Fitting an antibody to a MoaF-like domain

How does a binder cover a surface that mixes oily side chains with charged ones? The target, a MoaF-like domain-containing protein from Leisingera, offers strands bearing aromatic, aliphatic and charged residues, bordered by loops carrying aspartates. Burying nonpolar surface is generally favorable, but a charge stripped of water needs a new partner.

Target sequence: MFKPALLSAALLAAAVAVPDPANAADQDTSWSAELSAINDVTGKSFEYAVSGYRIRMDFIAPDRIRWTRVEAPDGTAGTSGEEEIVHTDLRPGVFVVAFTEADGNVVDVFDIQRNRLFVNYITNDGTRFHSETVIEDVSQ

Starting antibody Fv: VH: QVQLVQSGAEVKKPGSSVKVSCKASGGTVNFHIDHWVRQAPGQGLEWIGKIELVLDDRNYNQKFKGRATITADKSTSTAYMELSSLRSEDTAVYYCARMWILRLRLLFYWGQGTLVTVSS VL: QIQLTQSPSSLSASVGDRVTITCSASSSVFALYWYQQKPGKAPKAWIYYAIRQISGVPSRFSGSGSGTDYTLTISSLQPEDFATYYCQQYDDDLWTFGGGTKVEIK

This is the structural model for those sequences.
């Protein structure tokens, strides 16, 4: 269940939540579940190339992905991991995927209308990485 | 953020076995490969083998095949390297080295080393 | 099995010198790593994928090469750079280390 950043500020003052929840206006501190499923990508898969890796990303649930190193120059091809994500819809065809890895935080911006991915990665030691690449829908 | 702590130094007789432990903190068992490396006094680094924890896959340097056994306890994030039929030339500092395979990064962390001395 | 040959096995240099260490593989490798090791300490990963610095590694360290021939360069040697440097390959799920290059003060 995702709480997109574009959820209107009305969640703070006139929450989209049920009108009768006790003190609903005081509880608008999370990513709202009422953000629409504008970009329902559950069951879809994308591939992209970054830093010499080719990565497959599978959206296995609304809050979970699996990444796989499809091609890897370091001999780690075939290795995968699963991540608990936060999905935030920005607009039709554009959404954010955020998650934490063992050594940092990832904020990826998907623009599937233009087949672009913007990778943002901040490591725990403060290193910042940004890359832009082309994505391919490889679902099925 | 990952720290690797190895068991303490050991003195062993020839013909016996040693089991060195390596405990990780801050990572999940499903994301890493445990490598074992040794360094005899005044010598270079020598790879012993690895265990890949997700697939339970093991690979050994042929030199140590039959004498080295690498295992892991996923519940405690601890890996073990056992070397049997010890000889004086097995005297070395034994290191664990752990790889965390992330989506776009590969992390290497090393334990502090365990001195194993084989002497009568 | 891939063999890695480092050259030279040792060298003496002064602070401020440019130092070049080579690592030659018996066959082409996918991933070549460089480690720095000081006496009594565990090795530290220094350069990965032949050219990428690990975070916190000074910019004076650079790696180059591909296929079978790889180089570690220190553009202006500092007092803290006196150590032994190892190349290492990661191919076919096996690790192989070079013999090391000891960098000593002149």
């Amino acid at each position: 269940m995702f709480k997109p950043a574009l959820l209107s500020a009305a969640l703070l003052a006139a929450a989209v939540a049920v009108p009768d929840p006790a003190n609903a206006a005081d509880q608008d501190t999370s990513w709202s579940a009422e953000l629409s499923a504008i970009n329902d990508v559950t069951g879809k898969s994308f591939e992209y190339a970054v830093s010499g890796y080719r990565i497959r990303m599978d959206f296995i649930a609304p809050d979970r992905i699996r990444w796989t190193r499809v091609e890897a120059p370091d001999g780690t091809a075939g290795t995968s991991g699963e991540e608990e994500i936060v999905h935030t819809d920005l607009r039709p065809g554009v959404f954010v995927v955020a998650f934490t890895e063992a050594d940092g935080n990832v904020v990826d911006v998907f623009d599937i209308q233009r087949n672009r991915l913007f990778v943002n990665y901040i490591t725990n030691d403060g290193t910042r990485f940004h890359s832009e690449t082309v994505i391919e829908d490889v679902s099925q | 953020q990952v720290q690797l702590v190895q068991s303490g130094a050991e003195v062993k007789k020839p013909g016996s076995s040693v089991k060195v432990s390596c405990k990780a903190s801050g990572g999940t068992v499903n994301f890493h490969i445990d490598h074992w490396v040794r360094q005899a006094p005044g010598q270079g680094l020598e790879w012993i083998g690895k265990i890949e924890l997700v697939l339970d896959d093991r690979n050994y340097n042929q030199k140590f095949k039959g004498r080295a056994t690498i295992t892991a306890d996923k519940s405690t994030s601890t890996a073990y390297m056992e070397l049997s039929s010890l000889r004086s030339e097995d005297t070395a500092v034994y290191y664990c080295a752990r790889m965390w395979i992330l989506r776009l990064r590969l992390l290497f962390y090393w334990g502090q080393g365990t001195l194993v001395t084989v002497s009568s | 099995q891939i063999q890695l040959t480092q050259s030279p096995s040792s060298l003496s240099a002064s602070v401020g010198d440019r130092v070049t260490i080579t690592c030659s593989a018996s066959s082409s490798v996918f991933a070549l790593y460089w480690y720095q090791q000081k006496p009594g300490k565990a090795p530290k990963a220094w350069i990965y994928y032949a050219i990428r610095q690990i975070s916190g590694v000074p910019s004076r360290f650079s790696g180059s090469g591909s296929g079978t021939d790889y180089t570690l360069t220190i553009s202006s040697l500092q007092p803290e750079d006196f150590a032994t440097y190892y190349c290492q390959q990661y191919d076919d799920d096996l690790w192989t280390f070079g013999g090391g290059t000891k960098v000593e003060i002149k």

Binder residues are marked HC for heavy chain or LC for light chain, unmarked residues belong to the target, and numbering is sequential along each chain. All structures and effects on binding described here are computed, and none is measured in a laboratory.

In the starting model, the CDR-H3 loop lies against the target's strands, while the light chain mainly meets its loops. Each mutant is compared with the baseline, the best design up to that point.

1. What happens when CDR-H3 takes L to T at HC position 104 and L to P at HC position 107? The mutant scores below the baseline. HC L104 ordinarily rests on target V50, Y53 and I55, and HC L107 on D103, but the mutant cannot be placed reliably. Threonine offers less nonpolar surface and proline restricts the backbone, so either could be responsible.

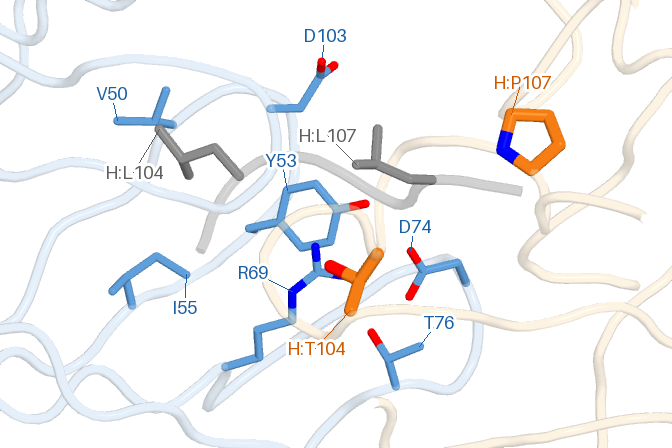
L to T at HC position 104 and L to P at HC position 107, with old side chains gray, new ones orange, and target residues including V50, Y53, I55 and D103 blue. The close-ups each come from a single predicted structure, whose polar contacts are dashed; the discussion ignores those that don't recur across predictions.

2. What does L to S at HC position 102, in the same loop, do alone? It is expected to hurt. The leucine lies against target E101 and makes a backbone hydrogen bond to R69, whereas the serine version has no dependable binding geometry. In this background, the loop may need the leucine's packing to settle.

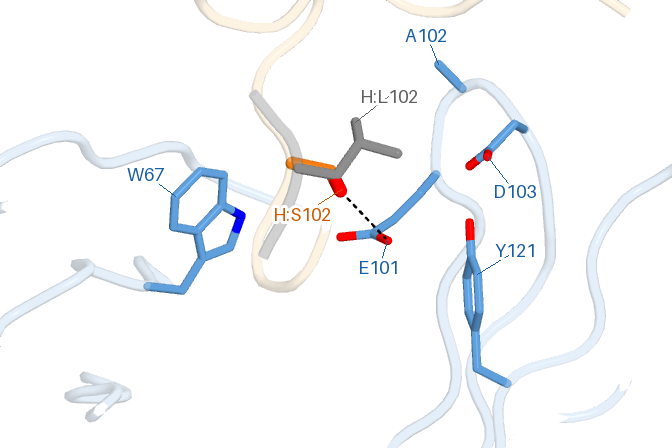
L to S at HC position 102, near target W67, E101 and D103.

3. How about I to D at HC position 101 and R to H at HC position 105, with F to V at LC position 30 in CDR-L1? This is a poorer predicted binder, and its placement is uncertain. In the baseline, HC I101 touches target R69, T76 and T79, HC R105 forms a salt bridge with D103, and LC F30 meets P73. Histidine is mostly uncharged and the other substitutions remove nonpolar surface, but their effects cannot be separated.

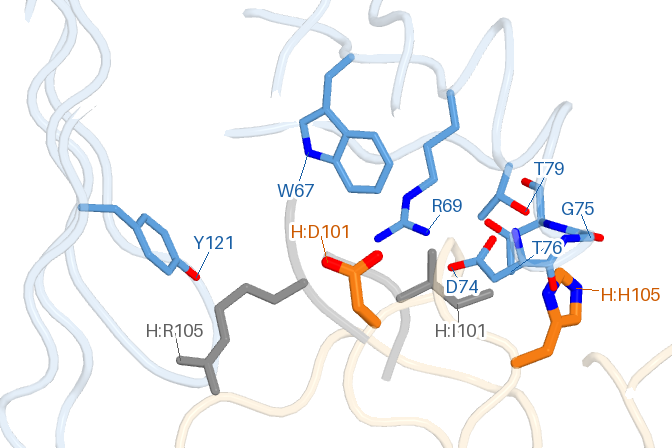
I to D at HC position 101 and R to H at HC position 105, with target R69, T76, T79 and Y121.

4. What about F to M at LC position 30 by itself? The mutant is predicted to bind more tightly and becomes the baseline. Where phenylalanine touches target P73, methionine touches G75, and HC L104 gains a contact with Y121. A flexible side chain may follow this target loop more easily than a rigid ring.

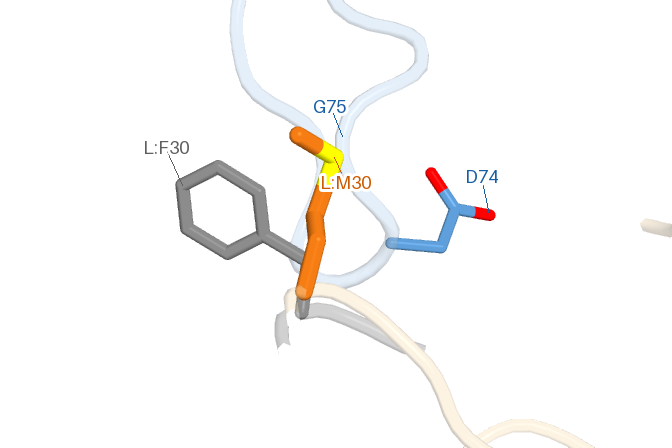
F to M at LC position 30, beside target D74 and G75.

5. How does L to V at HC position 104 fare? It scores far below the baseline. The leucine spans target V50, Y53, I55 and Y121, and with valine the model finds no convincing fit. Valine is also nonpolar, but it is shorter and branches beside the backbone, which suggests that this patch demands reach.

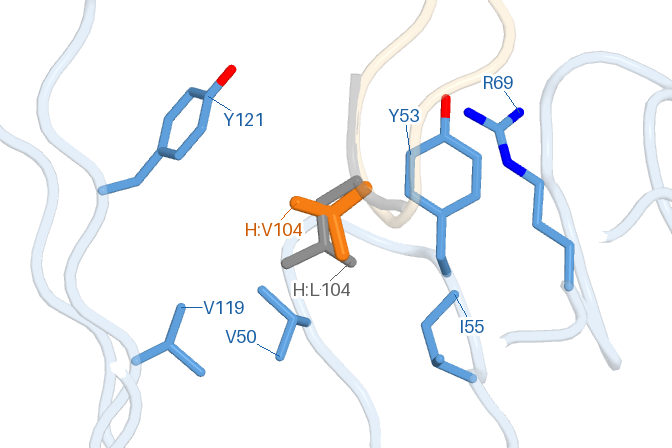
L to V at HC position 104, among target V50, Y53, I55 and Y121.

6. What follows from R to F at HC position 103, L to H at HC position 104 and R to T at HC position 105? Predicted binding is much weaker, with no reliable pose. HC R103 normally lies along target I55, M57 and W67, hydrogen bonds to Y48 and Y121, and pairs with D108. Removing its charge and the one facing D103, while making the intervening leucine polar, probably disrupts several interactions at once.

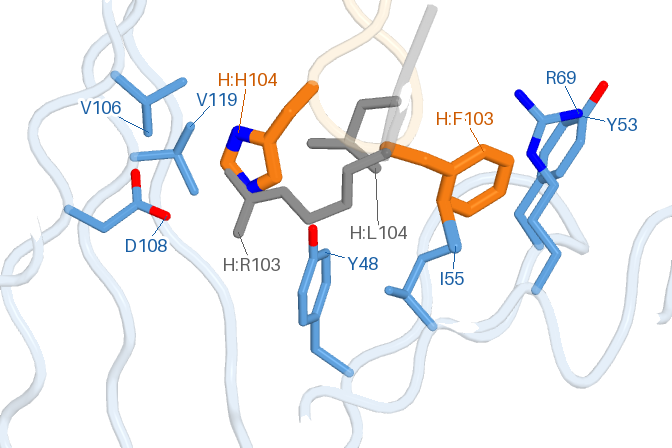
R to F at HC position 103 and L to H at HC position 104, with target Y48, Y53, I55 and D108.

7. What if V to S at HC position 29, in CDR-H1, accompanies R to I at HC position 103? The result is a far poorer predicted binder that the model cannot confidently position. HC V29 has no stable target contact, so suspicion falls on losing the arginine, since isoleucine cannot bond to target Y48 or D108. An indirect effect of the serine remains possible.

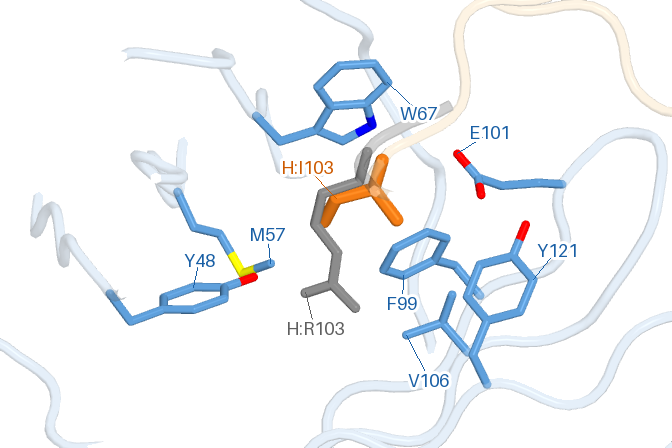
R to I at HC position 103, near target Y48, M57 and W67.

8. What comes of W to V at HC position 100, L to F at HC position 104 and R to E at LC position 52, in CDR-L2? The mutant scores about level with the baseline, which stays. HC V100 loses the tryptophan's contact with target A102, HC F104 keeps V50 but trades Y53, I55 and Y121 for V119, and HC I101 gains W67. Neither residue at LC position 52 holds a steady contact. Phenylalanine seems tolerable here, although gains and losses may cancel.

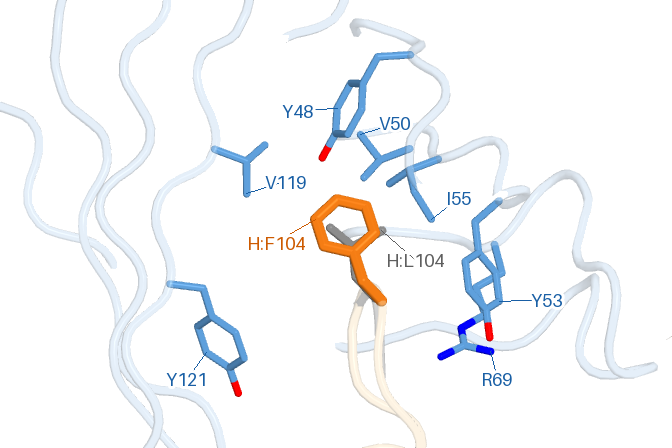
L to F at HC position 104, among target V50, Y53, V119 and Y121.

9. What is the effect of L to F at HC position 102? It is expected to hurt greatly. The leucine's contacts with target E101 and R69 give way to an uncertain pose. A broad ring may fit poorly here, though the smaller serine also scores below leucine in mutant 2, so bulk alone is no explanation.

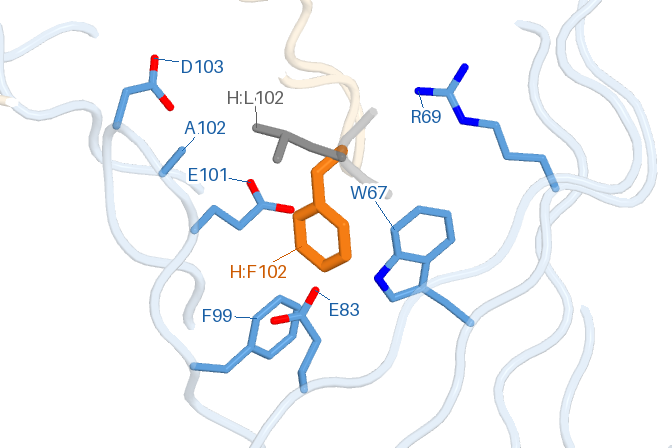
L to F at HC position 102, with target W67, R69, F99 and E101.

10. How do W to I at HC position 100 and Y to H at LC position 49, in CDR-L2, work together? They score above the baseline, and both carry forward. The isoleucine gives up contact with target A102, while the histidine hydrogen bonds to Y53 and nestles against Y53, P73 and D74, where the baseline's tyrosine has no lasting hold. HC R105 also gains a salt bridge to E101, and LC Y90 reaches T76. Either substitution could drive the gain.

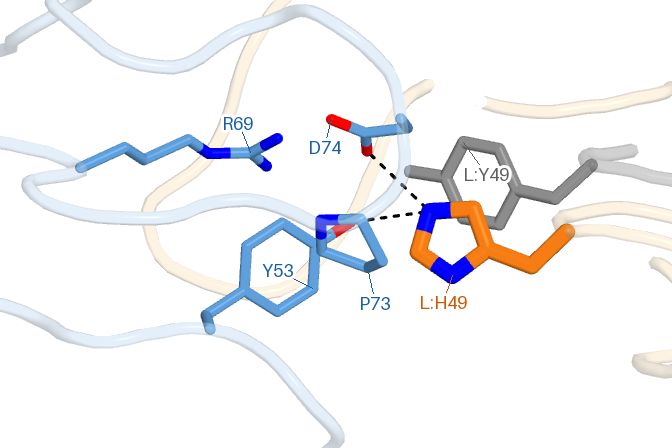
Y to H at LC position 49, beside target Y53, P73 and D74.

11. What of R to G at HC position 103, L to P at HC position 104 and L to T at HC position 106? The mutant is predicted to bind far more weakly, and no trustworthy complex emerges. It removes the arginine paired with target D108, the leucine on V50, Y53 and I55, and the leucine on D74 and T76. Glycine and proline may also reshape the loop.

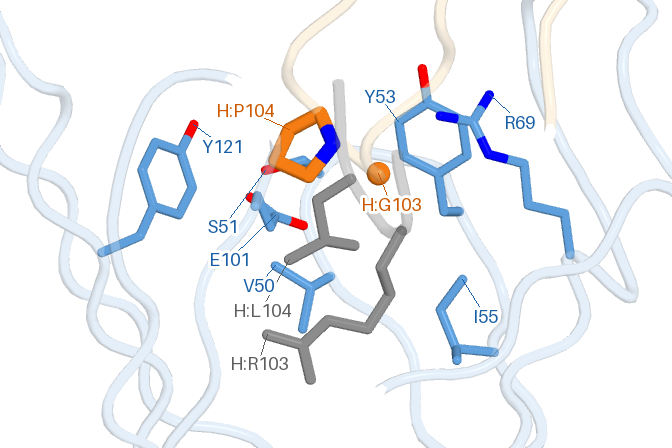
R to G at HC position 103 and L to P at HC position 104, with target V50, Y53, I55 and R69.

12. What happens with the reversal, H to Y at LC position 49? Predicted binding is about unchanged, and the baseline keeps histidine. Tyrosine loses the hold on target Y53, P73 and D74, so the contacts do not explain the tie. The result does suggest that HC I100 contributes to the gain in mutant 10.

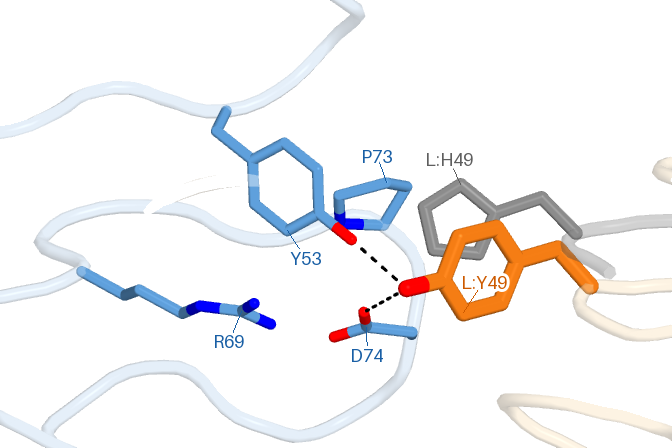
H to Y at LC position 49, near target Y53, R69, P73 and D74.

13. What if H to Y at LC position 49 comes with L to S at HC position 102 and R to M at LC position 52? This mutant scores far above the baseline and replaces it. HC S102 keeps the leucine's contacts and adds a hydrogen bond to target E101. LC Y49 covers Y53, P73 and D74, hydrogen bonding to the S51 backbone in place of Y53. LC M52 trades the arginine's bond to that backbone for packing against T123 and F129, and LC I51 gains Y53 and F129. The salt bridge from HC R105 to E101 and a hydrogen bond from LC S55 to T127 disappear. The new nonpolar patch is a plausible cause, but methionine is never tested alone. Since the serine scores below leucine in mutant 2, its value may depend on the surrounding sequence.

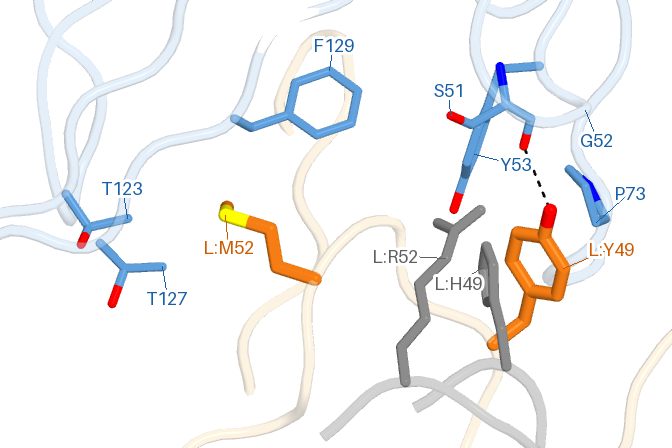
H to Y at LC position 49 and R to M at LC position 52, with target S51, Y53, T123 and F129.

14. How do L to K at HC position 107, Y to Q at LC position 49 and I to D at LC position 51 fare? They make a much poorer predicted binder. The lysine adds a salt bridge to target D103. The glutamine hydrogen bonds to Y53 but keeps only P73 from the tyrosine's packing, LC D51 leaves Y53 and F129, and LC M52 loses T123. The added charge pair apparently cannot repay the lost light chain packing.

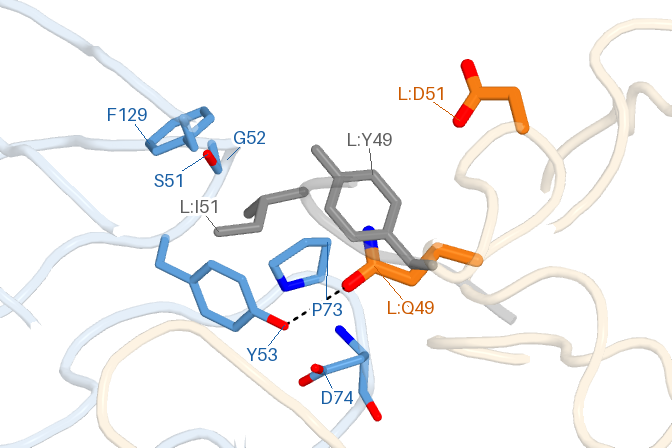
Y to Q at LC position 49 and I to D at LC position 51, with target Y53, P73 and F129.

15. What does Y to W at LC position 33, in CDR-L1, do? It is expected to hurt substantially. Tyrosine touches target D74 and hydrogen bonds to its backbone, while tryptophan makes no steady contact. LC Y49 also loses S51, Y53 and D74, although HC R103 gains a backbone bond to E101 and HC L106 reaches T76. The larger ring, lacking a hydroxyl, may unsettle this side of the interface.

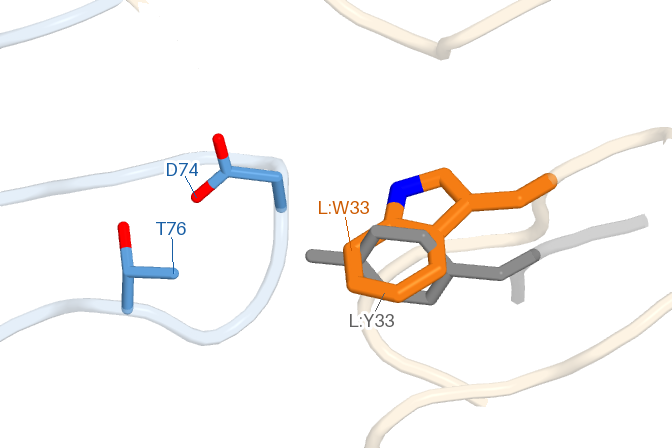
Y to W at LC position 33, beside target D74 and T76.

16. What about T to R at HC position 28, in CDR-H1, with M to V at HC position 99, in CDR-H3? The mutant scores far below the baseline. The threonine only grazes target T100, E101 and A102, and the arginine similarly brushes E83, T100 and A102. The valine loses the methionine's faint contact with T76. Farther away, HC L104 loses Y53, and LC Y33 and LC Y49 lose their hydrogen bonds to the target backbone, despite the same two gains seen in mutant 15. The effect is probably indirect, perhaps through loop positioning.

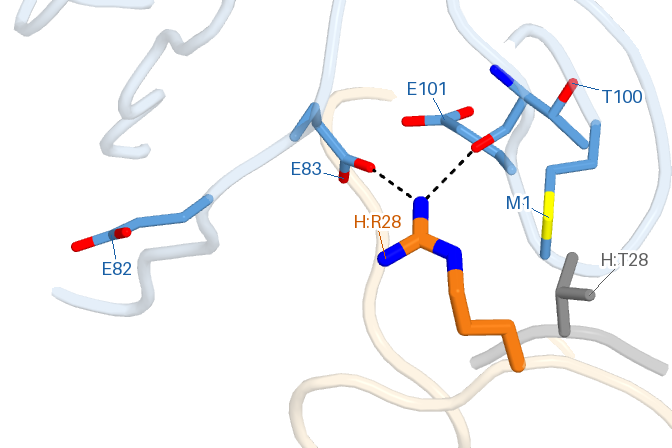
T to R at HC position 28, near target E83, T100 and E101.

Mutant 13 is the best design overall and is predicted to bind far more tightly than the start. It carries W to I at HC position 100, L to S at HC position 102, F to M at LC position 30 and R to M at LC position 52.

Final sequence: VH: QVQLVQSGAEVKKPGSSVKVSCKASGGTVNFHIDHWVRQAPGQGLEWIGKIELVLDDRNYNQKFKGRATITADKSTSTAYMELSSLRSEDTAVYYCARMIISRLRLLFYWGQGTLVTVSS VL: QIQLTQSPSSLSASVGDRVTITCSASSSVMALYWYQQKPGKAPKAWIYYAIMQISGVPSRFSGSGSGTDYTLTISSLQPEDFATYYCQQYDDDLWTFGGGTKVEIK

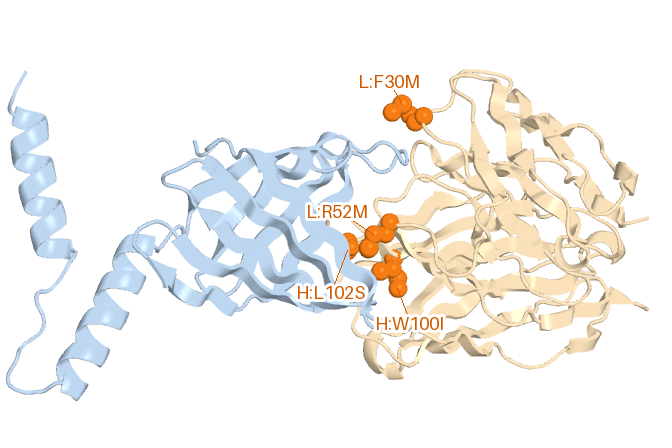
The whole final complex, with the target pale blue, the binder pale orange and side chains that differ from the start as orange spheres.

The predictions favor a CDR-H3 that answers both kinds of chemistry on this target. Arginine at HC position 103 lies along nonpolar residues while pairing with target D108, and arginine at HC position 105 pairs with D103. Between them, HC position 104 wants a nonpolar side chain with at least leucine's reach. HC position 102 takes leucine or, in the final combination, a serine bonded to E101, and isoleucine suits HC position 100. On the light chain, the models favor methionine at LC position 30, tyrosines at LC positions 33 and 49 that bond to the target backbone, and nonpolar residues at LC positions 51 and 52 against F129.

The predictions argue against shortening HC L104, placing phenylalanine at HC position 102 or placing tryptophan at LC position 33. They also disfavor the combinations that remove those two arginines, put proline in CDR-H3, make the CDR-L2 patch more polar, or change the lightly engaged HC T28 and HC M99 together.